Mutating a Minibinder Against a RelE/ParE Family Toxin

The target is a type II toxin-antitoxin system RelE/ParE family toxin from Acidaminococcus, and the binder is a 64-residue minibinder.

Target sequence: MEEAMREQVRAFAARGLESLEQEDLPDARGNLVLTCEALRDRKGAETCCSREEMEALDRVLRELEAFPKLAANAGDSLLDLEGVRCYGAGRFLIFYRYNSNYGLVTVIRLALDHPEWNGLIRDGKKFH

Starting binder sequence: SMTDKEIKRLAIEYINVAAARVIFEGGPTDEQIPPKVEQLIKIIKEKNLNKKEAYKMALKIVRQ

A model of the two together, with the target as the first chain:
């Protein structure tokens, strides 16, 4: 049961490369960068979320830029992947990597409306 | 054209993003990223790459 849920999360987070022919480039915001996939995740959420919810997401991303170790490291224990962290904020799960060599947060994916994955997130004091 | 500072920042951002996109396929560890950043800086300067070309190169480099 927990293993099947881990596989769902891994499959979501690991969705393959986008075409290199696209004009989309990673978006840098100071010490935080969104992958092309994360940008598309955010754009897709705009069709389902209020302006206030999208502003709240952006505030959380700024918090992650400032405090990148807010979330437990999901990669080492939950996703069997090194360095991937998952942070919950409202309707969102934020999958990201933090490289301390550069002080850089890289947002890999944004999951919308997956409350069934909450049990995999060890930073439960903020999320549950 | 990009300055040296801009090239370095771009290479840092693009290698880290490219590495994150392949992390689930056995991409580079955190310790392997700085040498790849330096490699990308060198290629951008030598071939005068624009942002699109630099990102495509980053994707190639992280799969080595």
């Amino acid at each position: 049961m927990e293993e099947a849920m881990r596989e769902q999360v891994r499959a979501f987070a690991a969705r393959g490369l986008e075409s290199l022919e696209q004009e989309d480039l990673p978006d840098a915001r100071g010490n935080l960068v969104l992958t092309c996939e994360a940008l598309r995740d955010r754009k897709g959420a705009e069709t389902c979320c209020s302006r206030e919810e999208m502003e709240a997401l952006d505030r959380v991303l700024r918090e992650l830029e400032a405090f990148p170790k807010l979330a437990a490291n999901a990669g080492d224990s939950l996703l069997d992947l090194e360095g991937v962290r998952c942070y919950g904020a409202g309707r969102f799960l934020i999958f990201y990597r933090y490289n301390s060599n550069y002080g850089l947060v890289t947002v890999i994916r944004l999951a919308l409306d997956h409350p069934e994955w909450n049990g995999l997130i060890r930073d439960g004091k903020k999320f549950h | 054209s990009m300055t040296d500072k801009e090239i370095k920042r771009l290479a840092i951002e693009y290698i880290n993003v490219a590495a994150a996109r392949v992390i689930f396929e056995g991409g580079p560890t955190d310790e392997q990223i700085p040498p790849k950043v330096e490699q990308l800086i060198k290629i951008i300067k030598e071939k005068n790459l624009n942002k699109k070309e630099a990102y495509k190169m980053a994707l190639k480099i992280v799969r080595q």

Every structure and every binding outcome described here was computed by a model; nothing was measured in a laboratory.

The first step joined two mutations in the starting design, which served as the parent sequence: V17L/I33Y. Predicted binding was strongly reduced, and the parent sequence stayed as it was. In the parent, the binder's V17, in helix 1, rested against the target's P26, V33 and T35. The binder's I33, in helix 2, only grazed the target's R97, N99 and Y102. With both mutations in place, the model no longer settled on a confident placement, so there were no new contacts to read. The larger leucine may have been too big for the space beside V33, but the pair was tested together and neither mutation can be singled out.

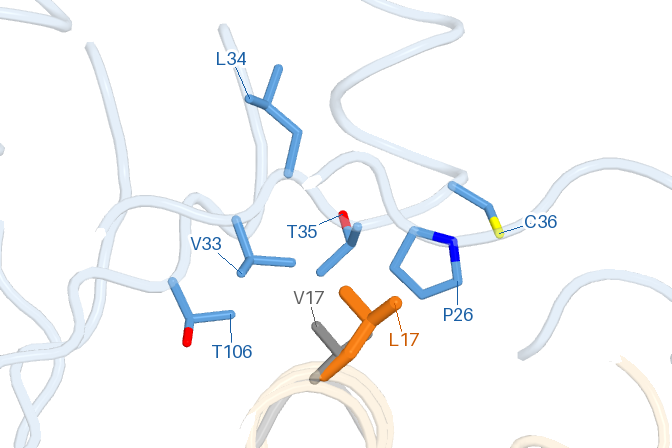
Close-up of V17L laid onto the parent pose, with the old side chain in gray, the new one in orange and the target's P26, V33, L34, T35, C36 and T106 in blue. These views use one predicted model apiece and draw its polar contacts as dashes; the text counts only contacts that most of the models share.

The next step changed one residue of the binder's helix 2: V37Q. The modelled interface deteriorated badly, and the mutation was dropped. V37 had been in contact with the target's Y102, a tyrosine in a loop. Glutamine is polar where valine is not, which probably suited the tyrosine's aromatic ring less well. The variant gave no reliable pose, so its own contacts are unknown.

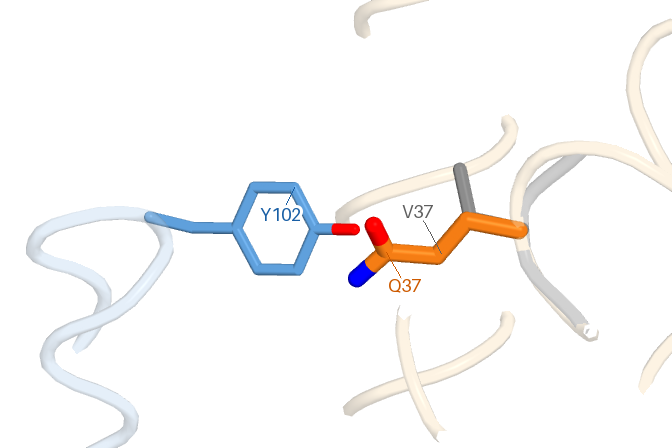
Close-up of V37Q laid onto the parent pose, with the target's Y102.

At the start of the binder's helix 1, the step was R9L. The mutation is expected to hurt, by a plain margin, so arginine remained in the parent sequence. The side chain of R9 had made a hydrogen bond to the backbone of the target's G30. L9 held no lasting contact with the target, and elsewhere the salt bridge between the binder's K52 and the target's E23 disappeared. A leucine side chain cannot form hydrogen bonds, which likely accounts for part of the loss.

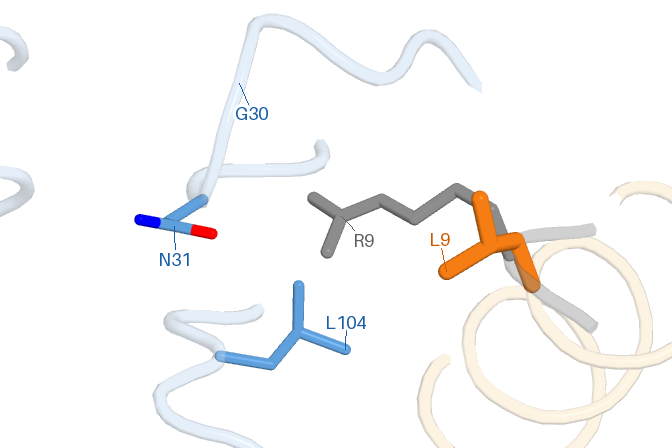
Close-up of R9L, with the target's G30, N31 and L104.

Near the end of helix 1, the binder's I23 was exchanged for its isomer: I23L. Predicted binding was essentially unchanged, and the parent sequence was kept. I23 had touched the target's V84 and R97; L23 kept R97 but let go of V84. Two contacts elsewhere also went missing: the hydrogen bond from the backbone of the binder's P28 to R97, and the K52 salt bridge with E23. Leucine and isoleucine are alike in size and greasiness, which fits the flat result.

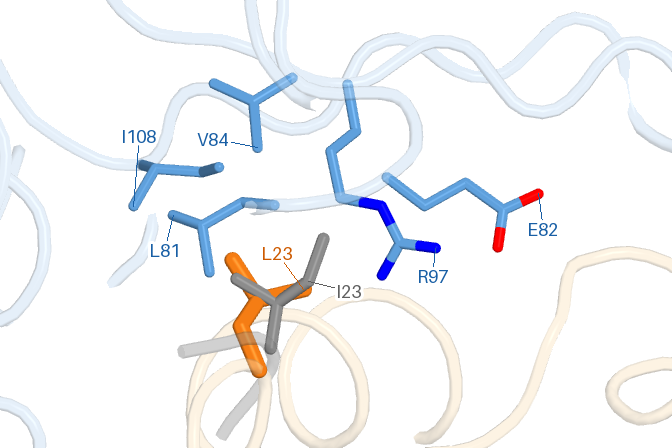
Close-up of I23L, with the target's L81, E82, V84, R97 and I108.

The following step returned to position 37 and added a change in helix 3: V37N/R63L. The model rated this pair much less likely to bind, and neither mutation was carried forward. V37 had contacted the target's Y102, while the binder's R63 had been only marginally close to the target's L17. No trustworthy pose emerged for the double mutant. Asparagine, like the glutamine tried earlier, puts a polar group where a nonpolar one had been, and that may be the heavier cost. Still, R63L was never tested alone, so its share is unknown.

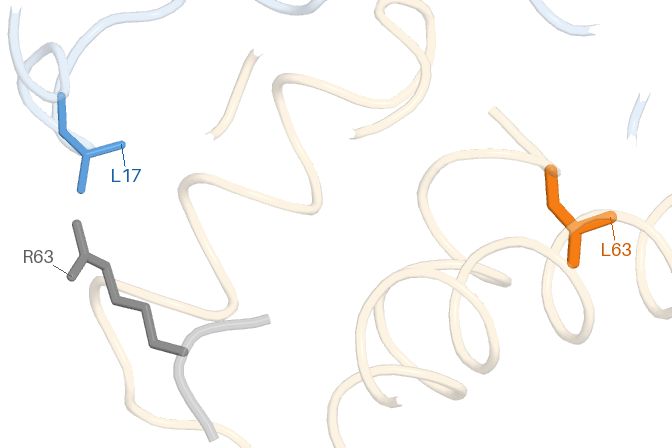
Close-up of R63L laid onto the parent pose, with the target's L17.

Two polar contacts were then altered at once: R9N/D30L. Predicted binding fell sharply, and the parent sequence did not change. R9 had bonded through its side chain to the backbone of the target's G30, and the binder's D30, in helix 2, had formed a salt bridge with the target's R97. The model found no confident placement for the variant. Leucine carries no charge, so it cannot replace the aspartate's attraction to R97, a probable reason for some of the damage. How much R9N contributed cannot be told from this pair.

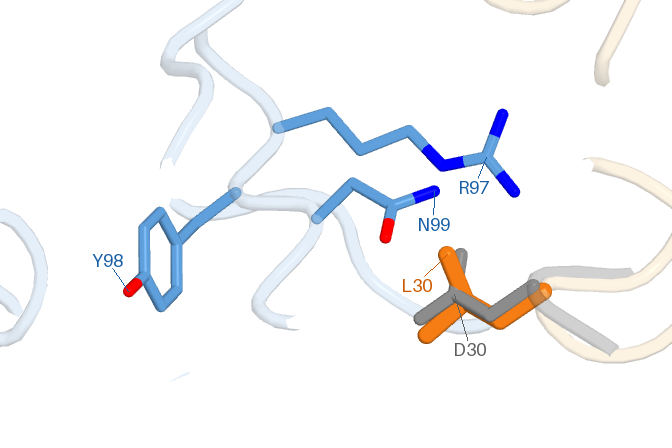
Close-up of D30L laid onto the parent pose, with the target's R97, Y98 and N99.

Helix 1 received two changes in the next step: I12L/R21W. The pair is expected to hurt a great deal, and both mutations were discarded. I12 had sat against the target's Y102. R21 had lain along the target's L17 and E37 and formed a salt bridge with E37. The variant's pose was too uncertain to show what replaced those contacts. Tryptophan is large but uncharged, so the salt bridge to E37 could not survive, a likely factor in the drop. I12L might also have played a part.

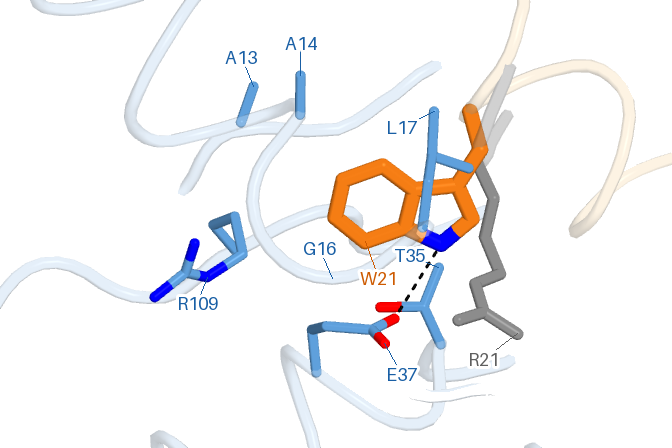
Close-up of R21W, with the target's A13, A14, G16, L17, T35, E37 and R109.

Position 17 came up once more, this time alone: V17F. The modelled interface deteriorated severely, and valine stayed. V17 had been fitted against the target's P26, V33 and T35, and the phenylalanine variant yielded no dependable pose. Phenylalanine is nonpolar like valine but much bulkier, so size is the more likely problem than polarity.

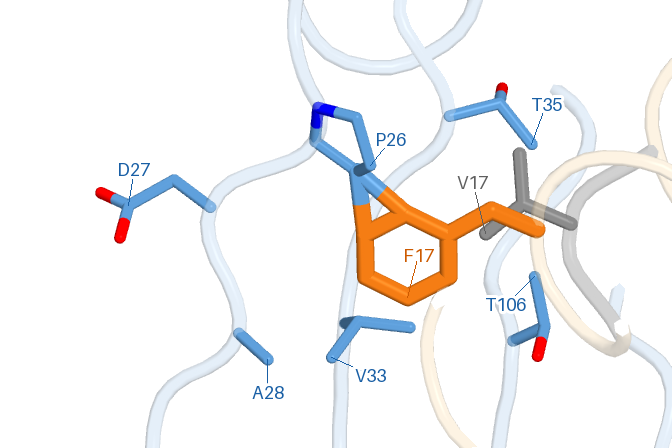
Close-up of V17F, with the target's P26, D27, A28, V33, T35 and T106.

Two small residues on helix 1 were then both enlarged: V17L/A20L. By the model, the result was far less likely to bind, and the parent sequence was retained. V17 had its contacts with P26, V33 and T35, while the binder's A20 had touched the target's T106 and I108. Once more there was no confident pose to inspect. The added bulk probably crowded this part of the interface, although the step does not show which leucine mattered more.

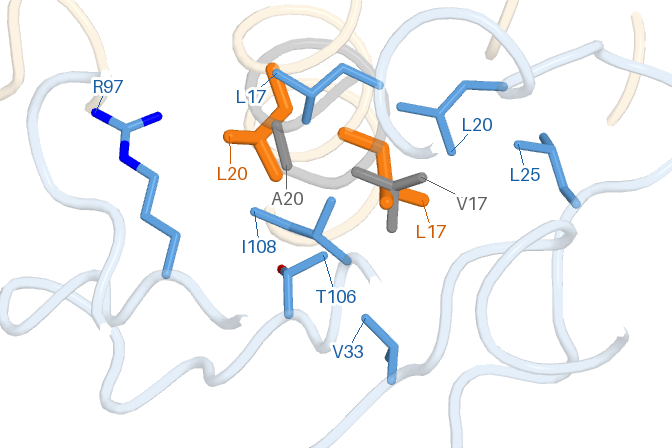
Close-up of V17L/A20L, with the target's L17, L20, L25, V33, R97, T106 and I108.

Position 23 was tried with an aromatic residue: I23Y. Predicted binding was plainly reduced, and isoleucine was kept. On paper, the new side chain did more than the old one. Y23 held on to V84 and R97, added contact with the target's E82, and formed hydrogen bonds to the backbone of E82 and G83. The P28 backbone bond to R97 and the K52 salt bridge with E23 were lost, but the same two had vanished with I23L, which was neutral. The listed contacts therefore do not explain the decline, and a longer contact list did not mean a better prediction.

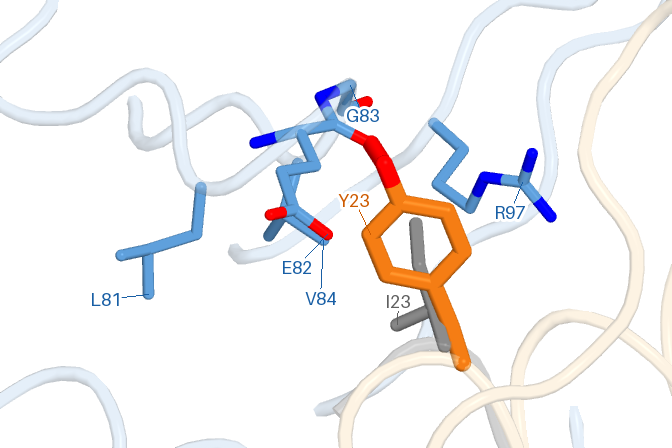
Close-up of I23Y, with the target's L81, E82, G83, V84 and R97.

Position 9 was next given a different basic residue: R9K. Predicted binding improved clearly, and K9 was carried forward into a new parent sequence. The contacts offer little explanation. R9 had bonded to the backbone of the target's G30, whereas K9 showed no steady contact in this model. The P28 bond to R97 and the K52 salt bridge were absent, while the binder's F24 gained contact with the target's L17. Lysine does keep the positive charge that leucine and asparagine lack, which may be why it was tolerated here, but that does not show why it did better than arginine.

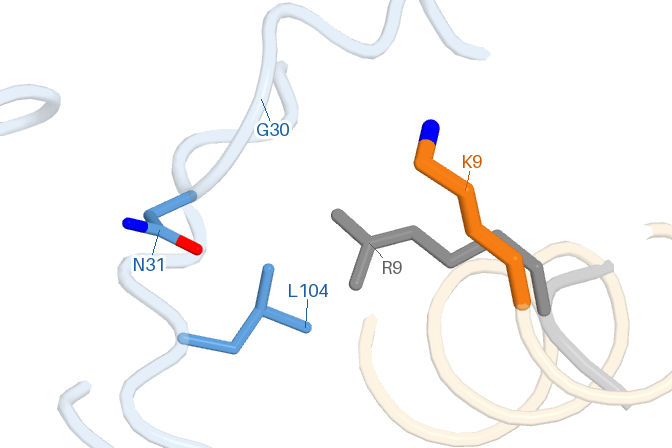
Close-up of R9K, with the target's G30, N31 and L104.

With K9 in place, the next step was E13V, in helix 1. This mutation is expected to help, again by a clear margin, and V13 joined K9 in the parent sequence. E13 had rested on the target's A28, and V13 touched both A28 and V33. Elsewhere, A20 contacted T106 and the backbone bond from P28 to R97 reappeared. The neighbors are nonpolar, so an uncharged, nonpolar side chain probably suits them better than a glutamate.

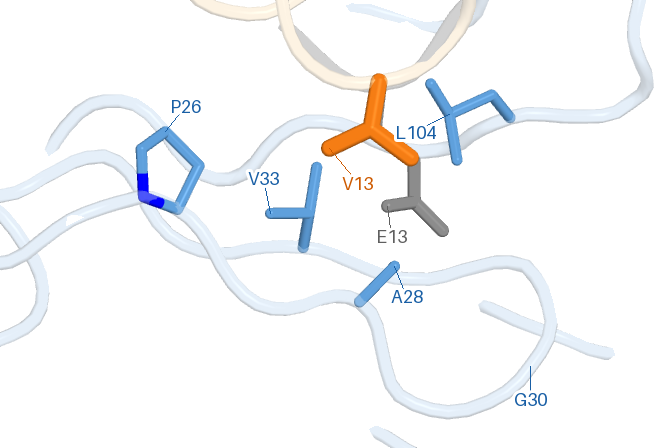
Close-up of E13V, with the target's P26, A28, G30, V33 and L104.

The next pair spanned two helices: Y14S/I33V. Predicted binding dropped steeply, and the parent sequence, with K9 and V13, was left alone. The binder's Y14, in helix 1, had covered the target's P26, while S14 came only loosely near L25. V33 stayed at the fringe of R97, N99 and Y102, just as I33 had. V17 and Y55 also lost their contacts with P26, though V17 gained L25, R21 gained L17 and F24 gained V84. Serine is far smaller than tyrosine and has no aromatic ring, so the emptier surface near P26 may be to blame, but the two mutations were not separated.

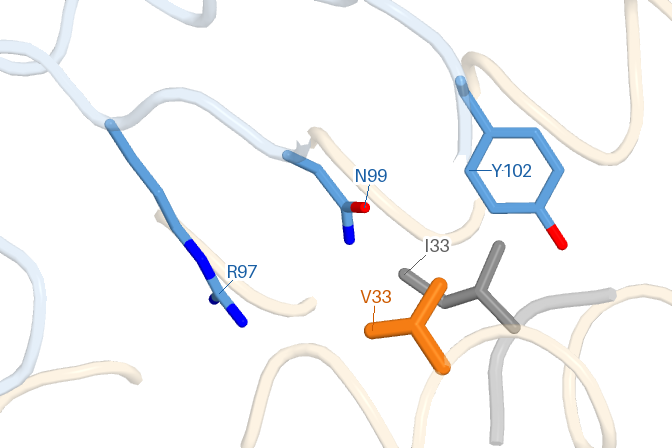
Close-up of I33V, with the target's R97, N99 and Y102.

Two serines were introduced in the following step: T3S/A20S. Predicted binding held about level, and neither mutation was kept. The binder's T3, in a loop, had no steady contact with the target before or after. S20 kept the contact that A20 had made with T106. In helix 2, the backbone bond from D30 to the target's N101 and the P34 contact with N101 were lost. Both replacements are small changes, in line with the small effect.

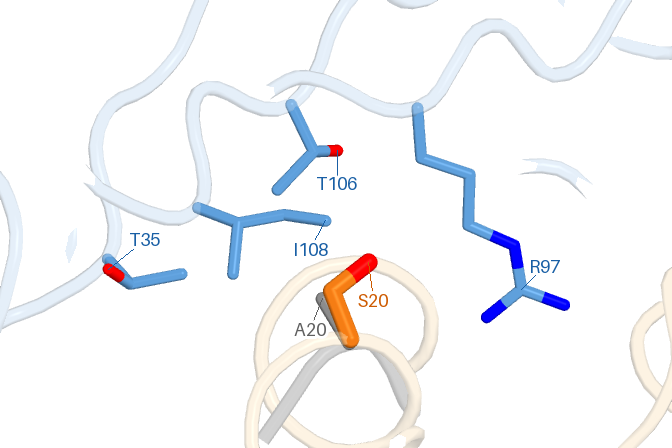
Close-up of A20S, with the target's T35, R97, T106 and I108.

In the loop after helix 1, the binder's phenylalanine was replaced: F24E. The model judged this far less likely to bind, and F24 stayed. That side chain had lain against the target's R10, A13, A14 and L17. The glutamate variant had no confident pose. Trading a large aromatic ring for a charged group beside two alanines and a leucine probably cost nonpolar contact that the charge could not repay.

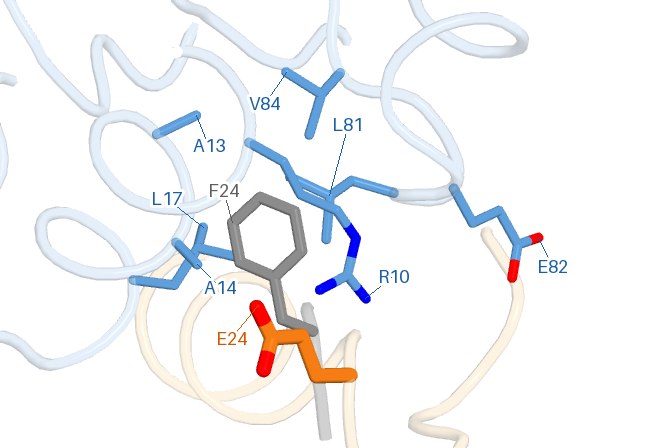
Close-up of F24E, with the target's R10, A13, A14, L17, L81, E82 and V84.

Position 20 was revisited with a different partner, also in helix 1: A20S/V22A. The modelled interface improved clearly, and both mutations were carried forward. S20 touched T106 and also I108, where A20 had touched only T106. Position 22 had no steady target contact as valine or as alanine. R21 gained a hydrogen bond to the backbone of the target's G16 and contacts with L17 and Q22, while P34 lost N101 and V37 lost Y102. A20S had been neutral beside T3S, but neither A20S nor V22A was tested alone, so the gain belongs to the pair.

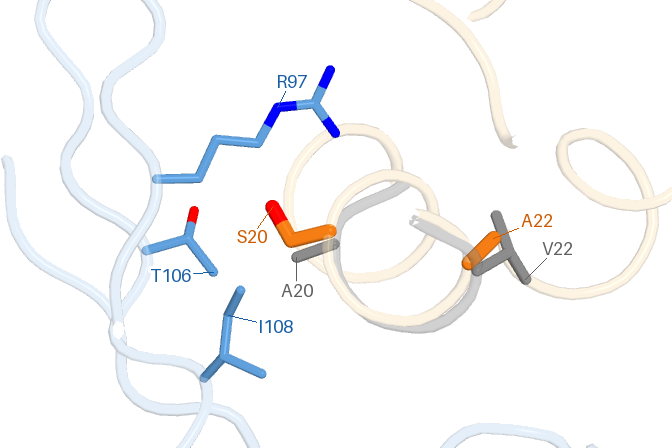
Close-up of A20S/V22A, with the target's R97, T106 and I108.

The best design overall therefore carries R9K/E13V/A20S/V22A, and its predicted binding is far better than that of the starting design.

Final binder sequence: SMTDKEIKKLAIVYINVAASRAIFEGGPTDEQIPPKVEQLIKIIKEKNLNKKEAYKMALKIVRQ

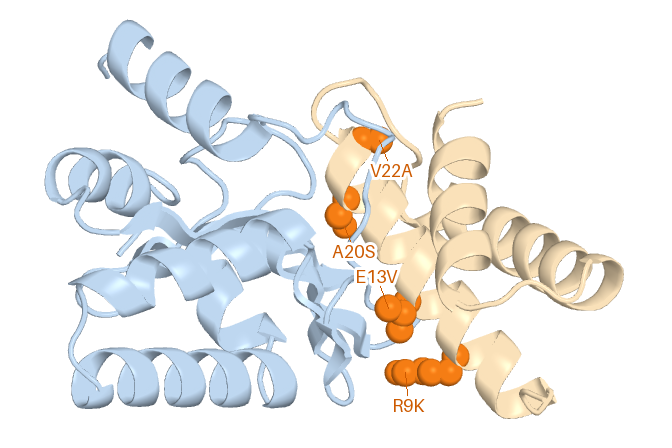
The whole final complex, with the target in pale blue, the binder in pale orange and the side chains that differ from the start as orange spheres.

What this target wants, as far as the predictions go, is a binder whose helix 1 carries most of the interface. Position 17 favors a compact nonpolar side chain: valine fits against P26 and V33, and every larger residue tried there went with a large loss, though only phenylalanine was tested alone. Position 13 favors valine over glutamate beside A28 and V33. Position 20 seems to want something small near T106 and I108; alanine and serine were both accepted, while leucine failed in company with V17L. Position 23 accepts isoleucine or leucine, but tyrosine is disfavored despite its extra contacts.

Position 24 calls for a large nonpolar residue. In the final model, F24 reaches R10, A13, A14, L17, L79 and L81, and a glutamate there is best avoided. Y14 covers P26 and is probably worth keeping, although its only replacement was tested alongside I33V.

Charge matters at the edges. Lysine is preferred at position 9, and in the final model its side chain bonds to the backbone of G30. A negative residue at position 30 can pair with R97, and a positive one at position 21 with E37; removing either coincided with a large loss, but always with a second mutation present. Position 37 favors valine over polar residues, even though its contact with Y102 is missing from the final model, so that contact cannot be the whole story.

The predictions favor small, compatible changes over added bulk on helix 1, and they warn against counting contacts: tyrosine at position 23 gained several and fared worse, while lysine at position 9 showed none at first and fared better.